Student: The target is cyclic pyranopterin monophosphate synthase from Salinibacter ruber.

Target sequence: MADPSTLTHPDPEGGVRMMDASQKSDSARTAVAAGRVHLGEEAFRRVREHDIEKGDVLTTAQIAGIMGAKQTDKLIPLCHDATINGVEVDFTFNEDEQAIDVRAFTKSFGVTGVEMEALTAVSVASLTIYDMCKSVTKDIRIGDVHLRAKTGGQSGNWKSKSEDTSPAES

Starting binder: MKSAKEELKSLIEEKKPDFKKVIEILSDNFLSPKTVKRLFKMAKNPKTKEQLSIILKKFIEVI

Here is the predicted structure of the unmutated complex.
């Protein structure tokens, strides 16, 4: 259970009035976000087999996700500009769901967290998978976009409840 | 005089871009080794090479 004092201590908006930087020190901060693109049997197979005419789906989506992370402050109006020291976007084929699991990891050394950058990376990568596969099927769904974990900052580390029972490696 | 971004723009807009050089500059500043490996694979594959130019031009604009 989260510490109640944590819920009342940090500014929940984080960036609206700009946290007083003189009261925060730079620190290492990371975030992991996840999402899922349901493709259905045909599109899933064609992505796996590199048989999508528009090009290399996962590499293109990976670059798009990185672009999204770096433009987060331009897309989310009250989000602060974070200096991002690393962005990784990865994919896993989910055979049971005929879907692509999308994961983004962001890190920075600074005074603001990078959760929104990870979420934006997942979202834009997912939209790119949609765009490249939409000629194959109309039934593509993007879903389950969520924060999986974060580290660092004044509020400390956090991991979603779905991640509590596994040390699964990140 | 020229920033890394301006150098990248010049390189990627050549008639036959030196993708190896572009990707190397990007790897030093902007991309993880895993992403760099995937970009080199695109550069070596004739079917994806043309698309790589489009992708990199757009990426360079936002860095």
């Amino acid at each position: 259970m989260a510490d109640p004092s944590t819920l009342t201590h940090p500014d929940p908006e984080g960036g609206v009035r700009m946290m007083d930087a003189s009261q925060k020190s730079d620190s290492a901060r990371t975030a992991v976000a996840a999402g899922r693109v349901h493709l259905g049997e045909e599109a899933f197979r064609r992505v796996r087999e590199h048989d999508i005419e528009k090009g290399d789906v996962l590499t293109t989506a990976q670059i798009a996700g990185i672009m999204g992370a770096k433009q987060t402050d331009k897309l989310i109006p009250l989000c602060h500009d974070a200096t991002i020291n690393g962005v990784e976007v990865d994919f896993t084929f989910n055979e049971d769901e005929q879907a692509i699991d999308v994961r983004a990891f962001t890190k920075s050394f600074g005074v603001t967290g990078v959760e929104m950058e990870a979420l934006t990376a997942v979202s834009v990568a997912s939209l790119t998978i949609y765009d490249m596969c939409k000629s194959v099927t109309k039934d593509i769904r993007i879903g389950d976009v969520h924060l999986r974990a974060k580290t660092g900052g004044q509020s400390g580390n956090w991991k979603s409840k779905s991640e509590d029972t596994s040390p699964a490696e990140s | 005089m020229k920033s890394a971004k301006e150098e990248l723009k010049s390189l990627i807009e050549e008639k036959k871009p030196d993708f190896k050089k572009v990707i190397e500059i990007l790897s030093d500043n902007f991309l993880s080794p895993k992403t760099v490996k995937r970009l080199f694979k695109m550069a070596k594959n004739p079917k994806t090479k043309e698309q790589l130019s489009i992708i990199l031009k757009k990426f360079i604009e936002v860095i």

All structures and outcomes here are computed predictions, plausible but not verified by measurement.

What happens when the binder takes p.Leu31Trp, p.Leu39His, p.Phe59Tyr and p.Val62Pro?

Tutor: Predicted binding is greatly reduced, and the variant cannot be placed reliably. In the starting binder, Leu39, Phe59 and Val62 cover a hydrophobic patch formed by the target's Ile63, Ile66 and Met67. Polar groups may suit it poorly, and proline may disturb the end of helix 4, but no single substitution can be blamed.

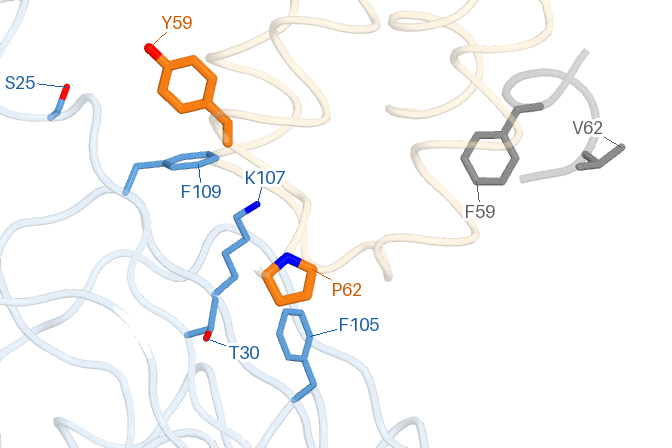
Close-up of p.Val62Pro and p.Phe59Tyr with the old binder laid onto the new pose, showing old side chains in gray, new ones in orange, and target residues including Phe105, Lys107 and Phe109 in blue. Throughout, dashed lines are the polar contacts of just the one model drawn; some don't hold up in repeat predictions, and the text doesn't count them.

Student: What about p.Leu31Trp, p.Arg38Leu, p.Met42Arg and p.Gln51Leu?

Tutor: This variant is far inferior by the score, with no dependable pose. Originally, binder Arg38 and Met42 in helix 3 rest against target Thr59, while binder Gln51 hydrogen-bonds to the backbone of target Lys54. A leucine side chain cannot make that bond, which may be part of the cost.

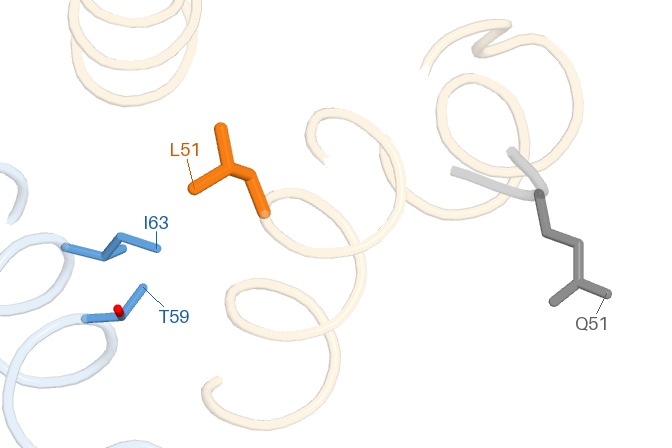
Shown is p.Gln51Leu with target Thr59 and Ile63, the old binder overlaid on the new pose.

Student: And p.Leu31Gly, p.Leu39Val, p.Lys58Ile and p.Val62Met?

Tutor: They are predicted to be severely damaging. All four reshape side chains near the target's hydrophobic patch, but without a trustworthy pose the cause stays unclear.

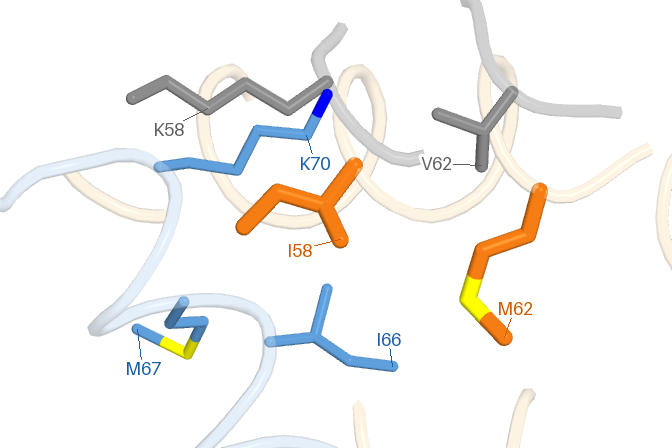
Here p.Lys58Ile and p.Val62Met appear with target Ile66, Met67 and Lys70, the old binder overlaid on the new pose.

Student: How do p.Glu6Arg and p.Lys41Asp fare?

Tutor: Predicted binding is essentially unchanged, so the start remains the running best. These positions, in helices 1 and 3, make no lasting target contact before or after, which probably explains why their charges can be reversed. Binder Lys34 loses its salt bridge to target Asp90 with no evident net cost.

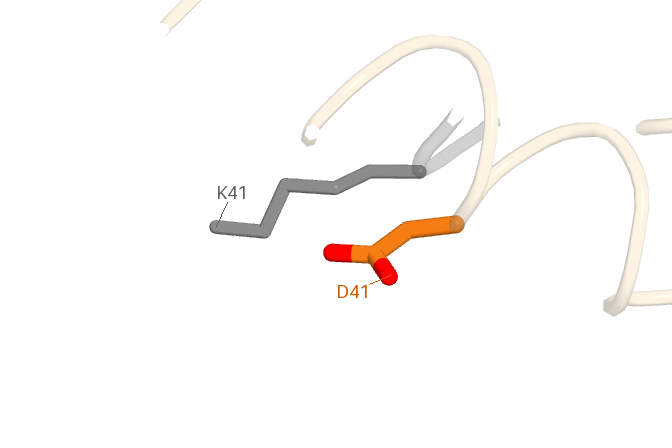
The site of p.Lys41Asp is shown, with no target residue near enough to draw.

Student: What comes of p.Thr48Arg with p.Phe59Leu?

Tutor: Predicted binding is greatly improved, and this becomes the running best. In helix 4, Thr48 only grazes target Asp56, whereas the longer Arg48 hydrogen-bonds to the backbone of target Ile52 and lies against Gly55 in the same loop. Leu59 keeps only target Ile63 among phenylalanine's partners, but binder Leu31 and Lys58 now meet target Ile66 and Met67, respectively. Both a new anchor and a better overall fit could contribute.

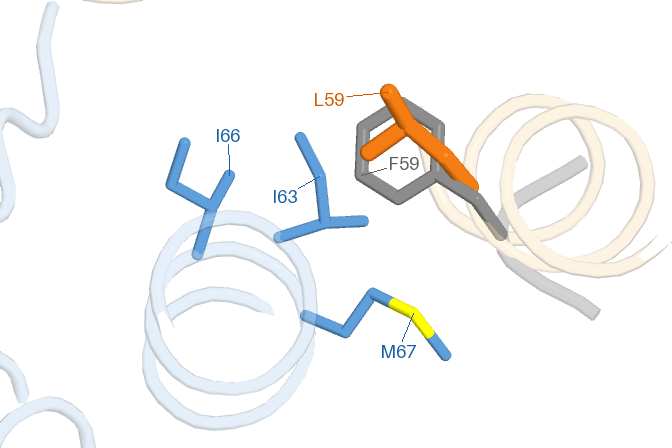
The view shows p.Phe59Leu beside target Ile63, Ile66 and Met67.

Student: From there, what do p.Leu31Gly and p.Ser32Tyr do?

Tutor: The variant is inferior by the score. In this binder loop, Tyr32 takes over the contact with target Ile66 from Leu31, while Gly31 has no steady partner. Binder Arg48 also loses its backbone hydrogen bond, which may outweigh a new salt bridge between binder Lys34 and target Glu88.

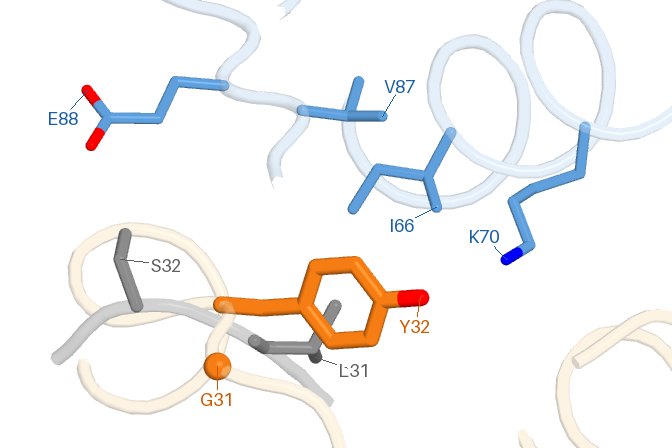
Target Ile66, Lys70, Val87 and Glu88 are drawn around p.Ser32Tyr and p.Leu31Gly.

Student: What about p.Arg48Asn and p.Gln51Glu?

Tutor: Predicted binding is reduced. Binder Glu51 trades glutamine's bond to target Lys54 for bonds to the target's Asp56 backbone and Thr60, but binder Asn48 lets go of the target loop. Asparagine is probably too short to replace arginine, though the two effects are not separated.

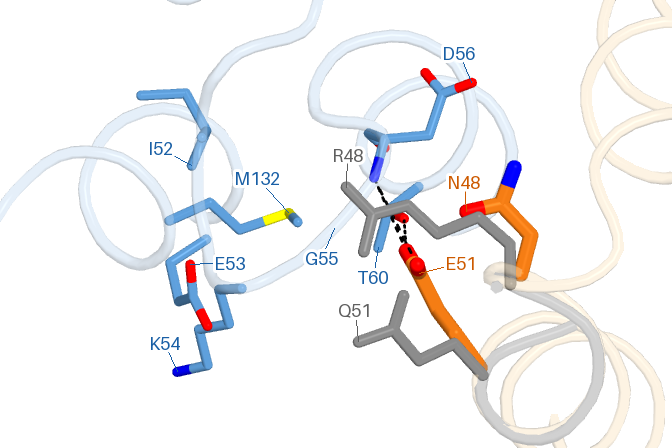
Both p.Gln51Glu and p.Arg48Asn are shown with the target's Ile52 to Asp56 and Thr60.

Student: And p.Phe40Thr with p.Ile55Leu?

Tutor: They are predicted to be tolerated, and the running best stays as it is. Binder position 40 has no stable target contact either way. In helix 4, Leu55 retains target Thr60 and adds Ile63, a conservative hydrophobic exchange, while binder Thr35 slips off target Gln62.

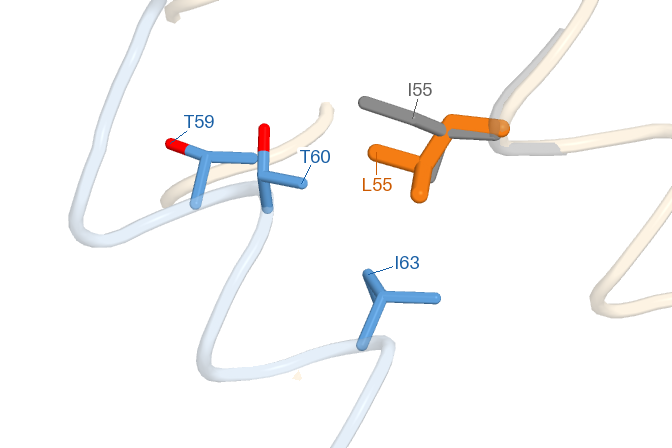
Shown is p.Ile55Leu with target Thr59, Thr60 and Ile63.

Student: How do p.Leu31Gly and p.Val62Leu turn out?

Tutor: Predicted binding is sharply reduced, and the placement becomes uncertain. Glycine removes the side chain that covers target Ile66 and may loosen the binder loop. Leucine adds bulk where Val62 meets target Met67 and Gln71, so either could contribute.

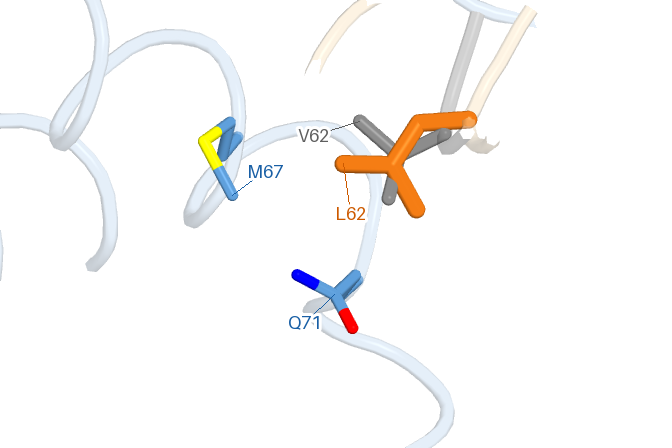
Target Met67 and Gln71 are drawn beside p.Val62Leu.

Student: What if p.Leu31Gly and p.Val62Leu come with p.Thr35Asn and p.Lys41Asn?

Tutor: That is also far inferior to the running best by the score. Binder Leu62 keeps valine's partners, and Asn41 has none. Binder Gly31 leaves target Ile66, while Phe30 and Asn35 of the binder bond to the backbone of target Val87. Binder Arg48 loses its bond to target Ile52, so the loop's new contacts may come at the expense of that anchor.

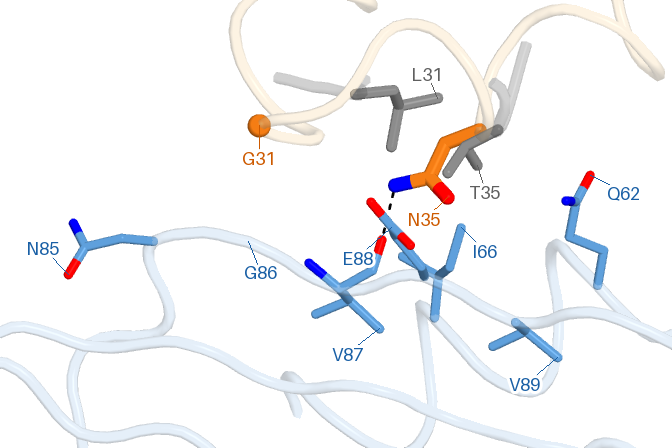
Here p.Thr35Asn and p.Leu31Gly appear with target Gln62, Ile66 and Asn85 to Val89.

Student: What about p.Thr35Leu and p.Leu39Asp?

Tutor: They are predicted to be highly damaging, leaving no credible pose. In the running best, Thr35 touches target Gln62 and Ile66, and Leu39 touches target Ile63. Burying aspartate's charge against isoleucine would probably be costly, although the bulkier Leu35 may also interfere.

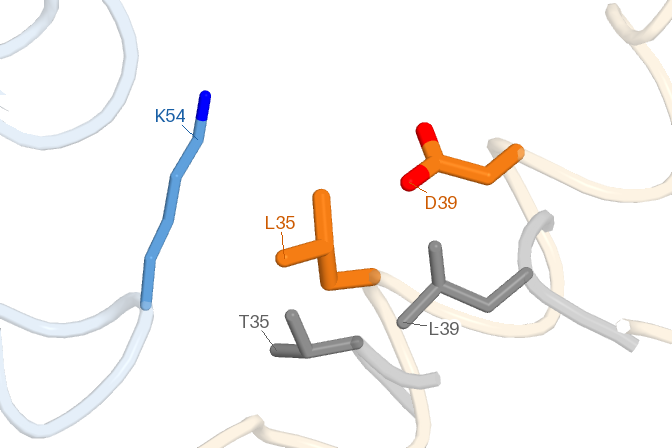
Shown are p.Thr35Leu and p.Leu39Asp with target Lys54, the old binder overlaid on the new pose.

Student: And p.Leu31Gly, p.Ser32Tyr, p.Lys34Leu and p.Ile55Leu?

Tutor: This combination is predicted to be advantageous and becomes the running best. The pose shifts. Binder Gly31 forms a backbone-to-backbone hydrogen bond with Val87 in a target strand, and Tyr32 lies against target Ile66, Gly86 and Val87. Binder Lys34, previously near the similarly charged target Arg103, gives way to a leucine resting on target Gln62. Binder Leu55 again adds target Ile63.

The substitutions at 31 and 32 are predicted to be damaging as a pair, so Leu34, Leu55 or both make the difference. Relief of charge repulsion is a plausible reason.

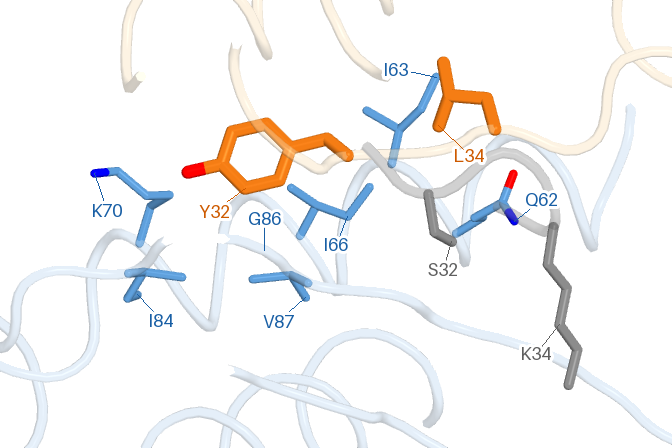
Here p.Ser32Tyr and p.Lys34Leu appear with target Gln62, Ile66, Gly86 and Val87, the old binder overlaid on the new pose.

Student: What follows from p.Thr35Asp and p.Lys41Asp?

Tutor: The variant is about level by the score and is not carried forward. Binder Asp35 keeps the backbone hydrogen bond to target Gln62 but loses threonine's additional bond, and binder position 41 leaves target His50. A new bond from binder Arg38 to target Gln62 may compensate.

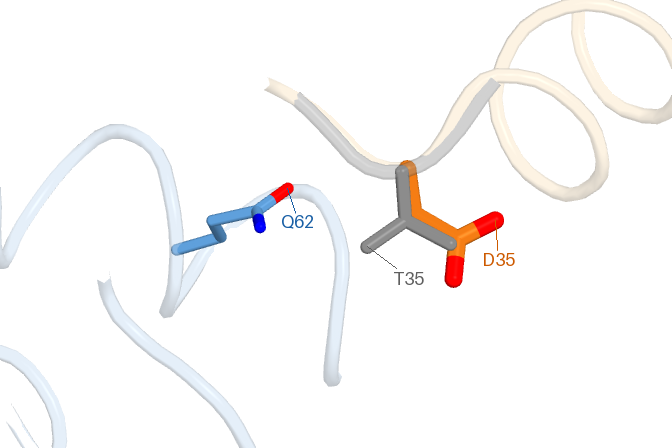
The view shows p.Thr35Asp beside target Gln62.

Student: How about p.Thr35Asn with p.Leu39Val?

Tutor: Predicted binding is improved, making this the running best. Binder Asn35 keeps only the backbone bond to target Gln62, and the smaller Val39 merely brushes target Thr59, where leucine sits firmly. Binder Leu34 now reaches target Ile63, perhaps because valine leaves room, but the contacts do not fully explain the gain.

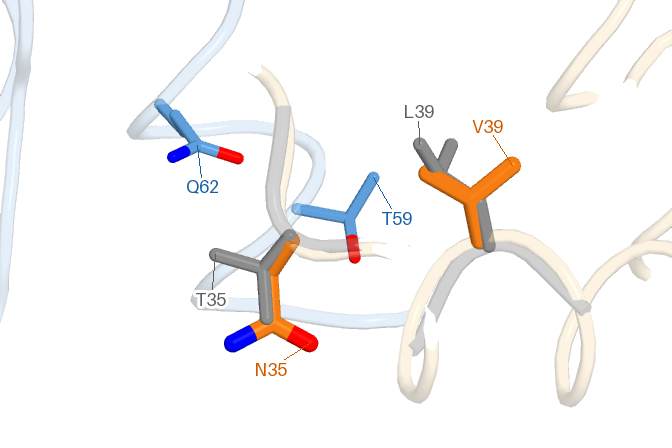
Target Thr59 and Gln62 are drawn with p.Thr35Asn and p.Leu39Val.

Student: And p.Gly31Leu, p.Asn35Thr, p.Arg48Asn and p.Lys49Glu?

Tutor: They are predicted to be strongly damaging. Binder Leu31 loses the backbone bond to target Val87, and Asn48 loses arginine's hold on target Ile52 and Gly55. Binder Leu34 leaves target Gln62 and Ile63 and, along with Thr35, engages target Glu88, while binder position 49 stays out of steady contact. Releasing both backbone anchors probably costs more than these new contacts return.

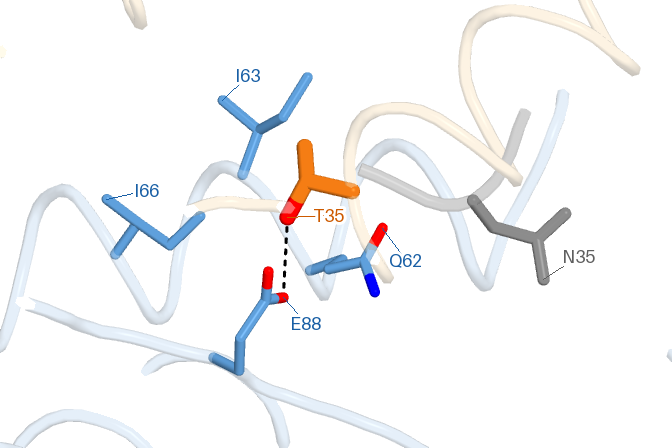
Shown is p.Asn35Thr with target Gln62, Ile63, Ile66 and Glu88.

Student: Which design is best overall?

Tutor: The one carrying p.Leu31Gly, p.Ser32Tyr, p.Lys34Leu, p.Thr35Asn, p.Leu39Val, p.Thr48Arg, p.Ile55Leu and p.Phe59Leu. It is far superior to the start by the score, and its interface is confidently predicted.

Its sequence: MKSAKEELKSLIEEKKPDFKKVIEILSDNFGYPLNVKRVFKMAKNPKRKEQLSILLKKLIEVI

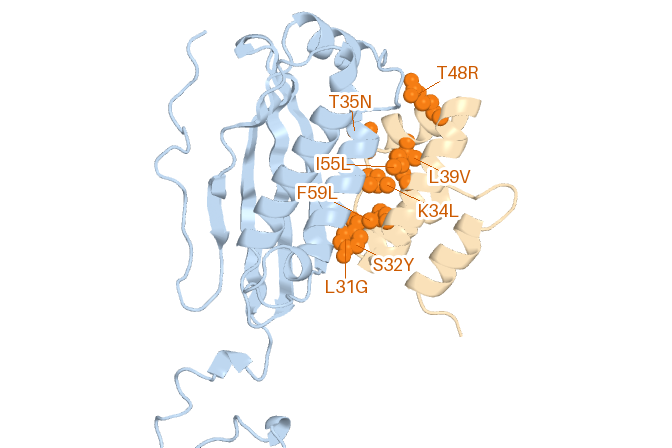
The whole final complex is shown with the target in pale blue, the binder in pale orange, and side chains that differ from the start as orange spheres.

Student: So what does this target want from a binder?

Tutor: The predictions favor a hydrophobic center flanked by hydrogen bonds to the target's backbone. Aliphatic side chains at binder positions 55, 59 and 62 cover the target helix around Ile63, Ile66 and Met67, with binder Met42 against target Asp56 and Thr59. On one flank, long hydrogen-bond donors, the binder's Arg48 and Gln51, reach the target loop at Ile52 and Lys54.

On the other flank, the predictions favor a binder loop that works as a unit: Gly31 bonding to target Val87, aromatic Tyr32 on target Ile66, uncharged Leu34 on target Gln62 and Ile63, and a small polar residue at binder position 35.

Judging from combined substitutions, they disfavor shortening binder Arg48, putting charged or polar side chains at binder position 39, and introducing Gly31 without its supporting changes.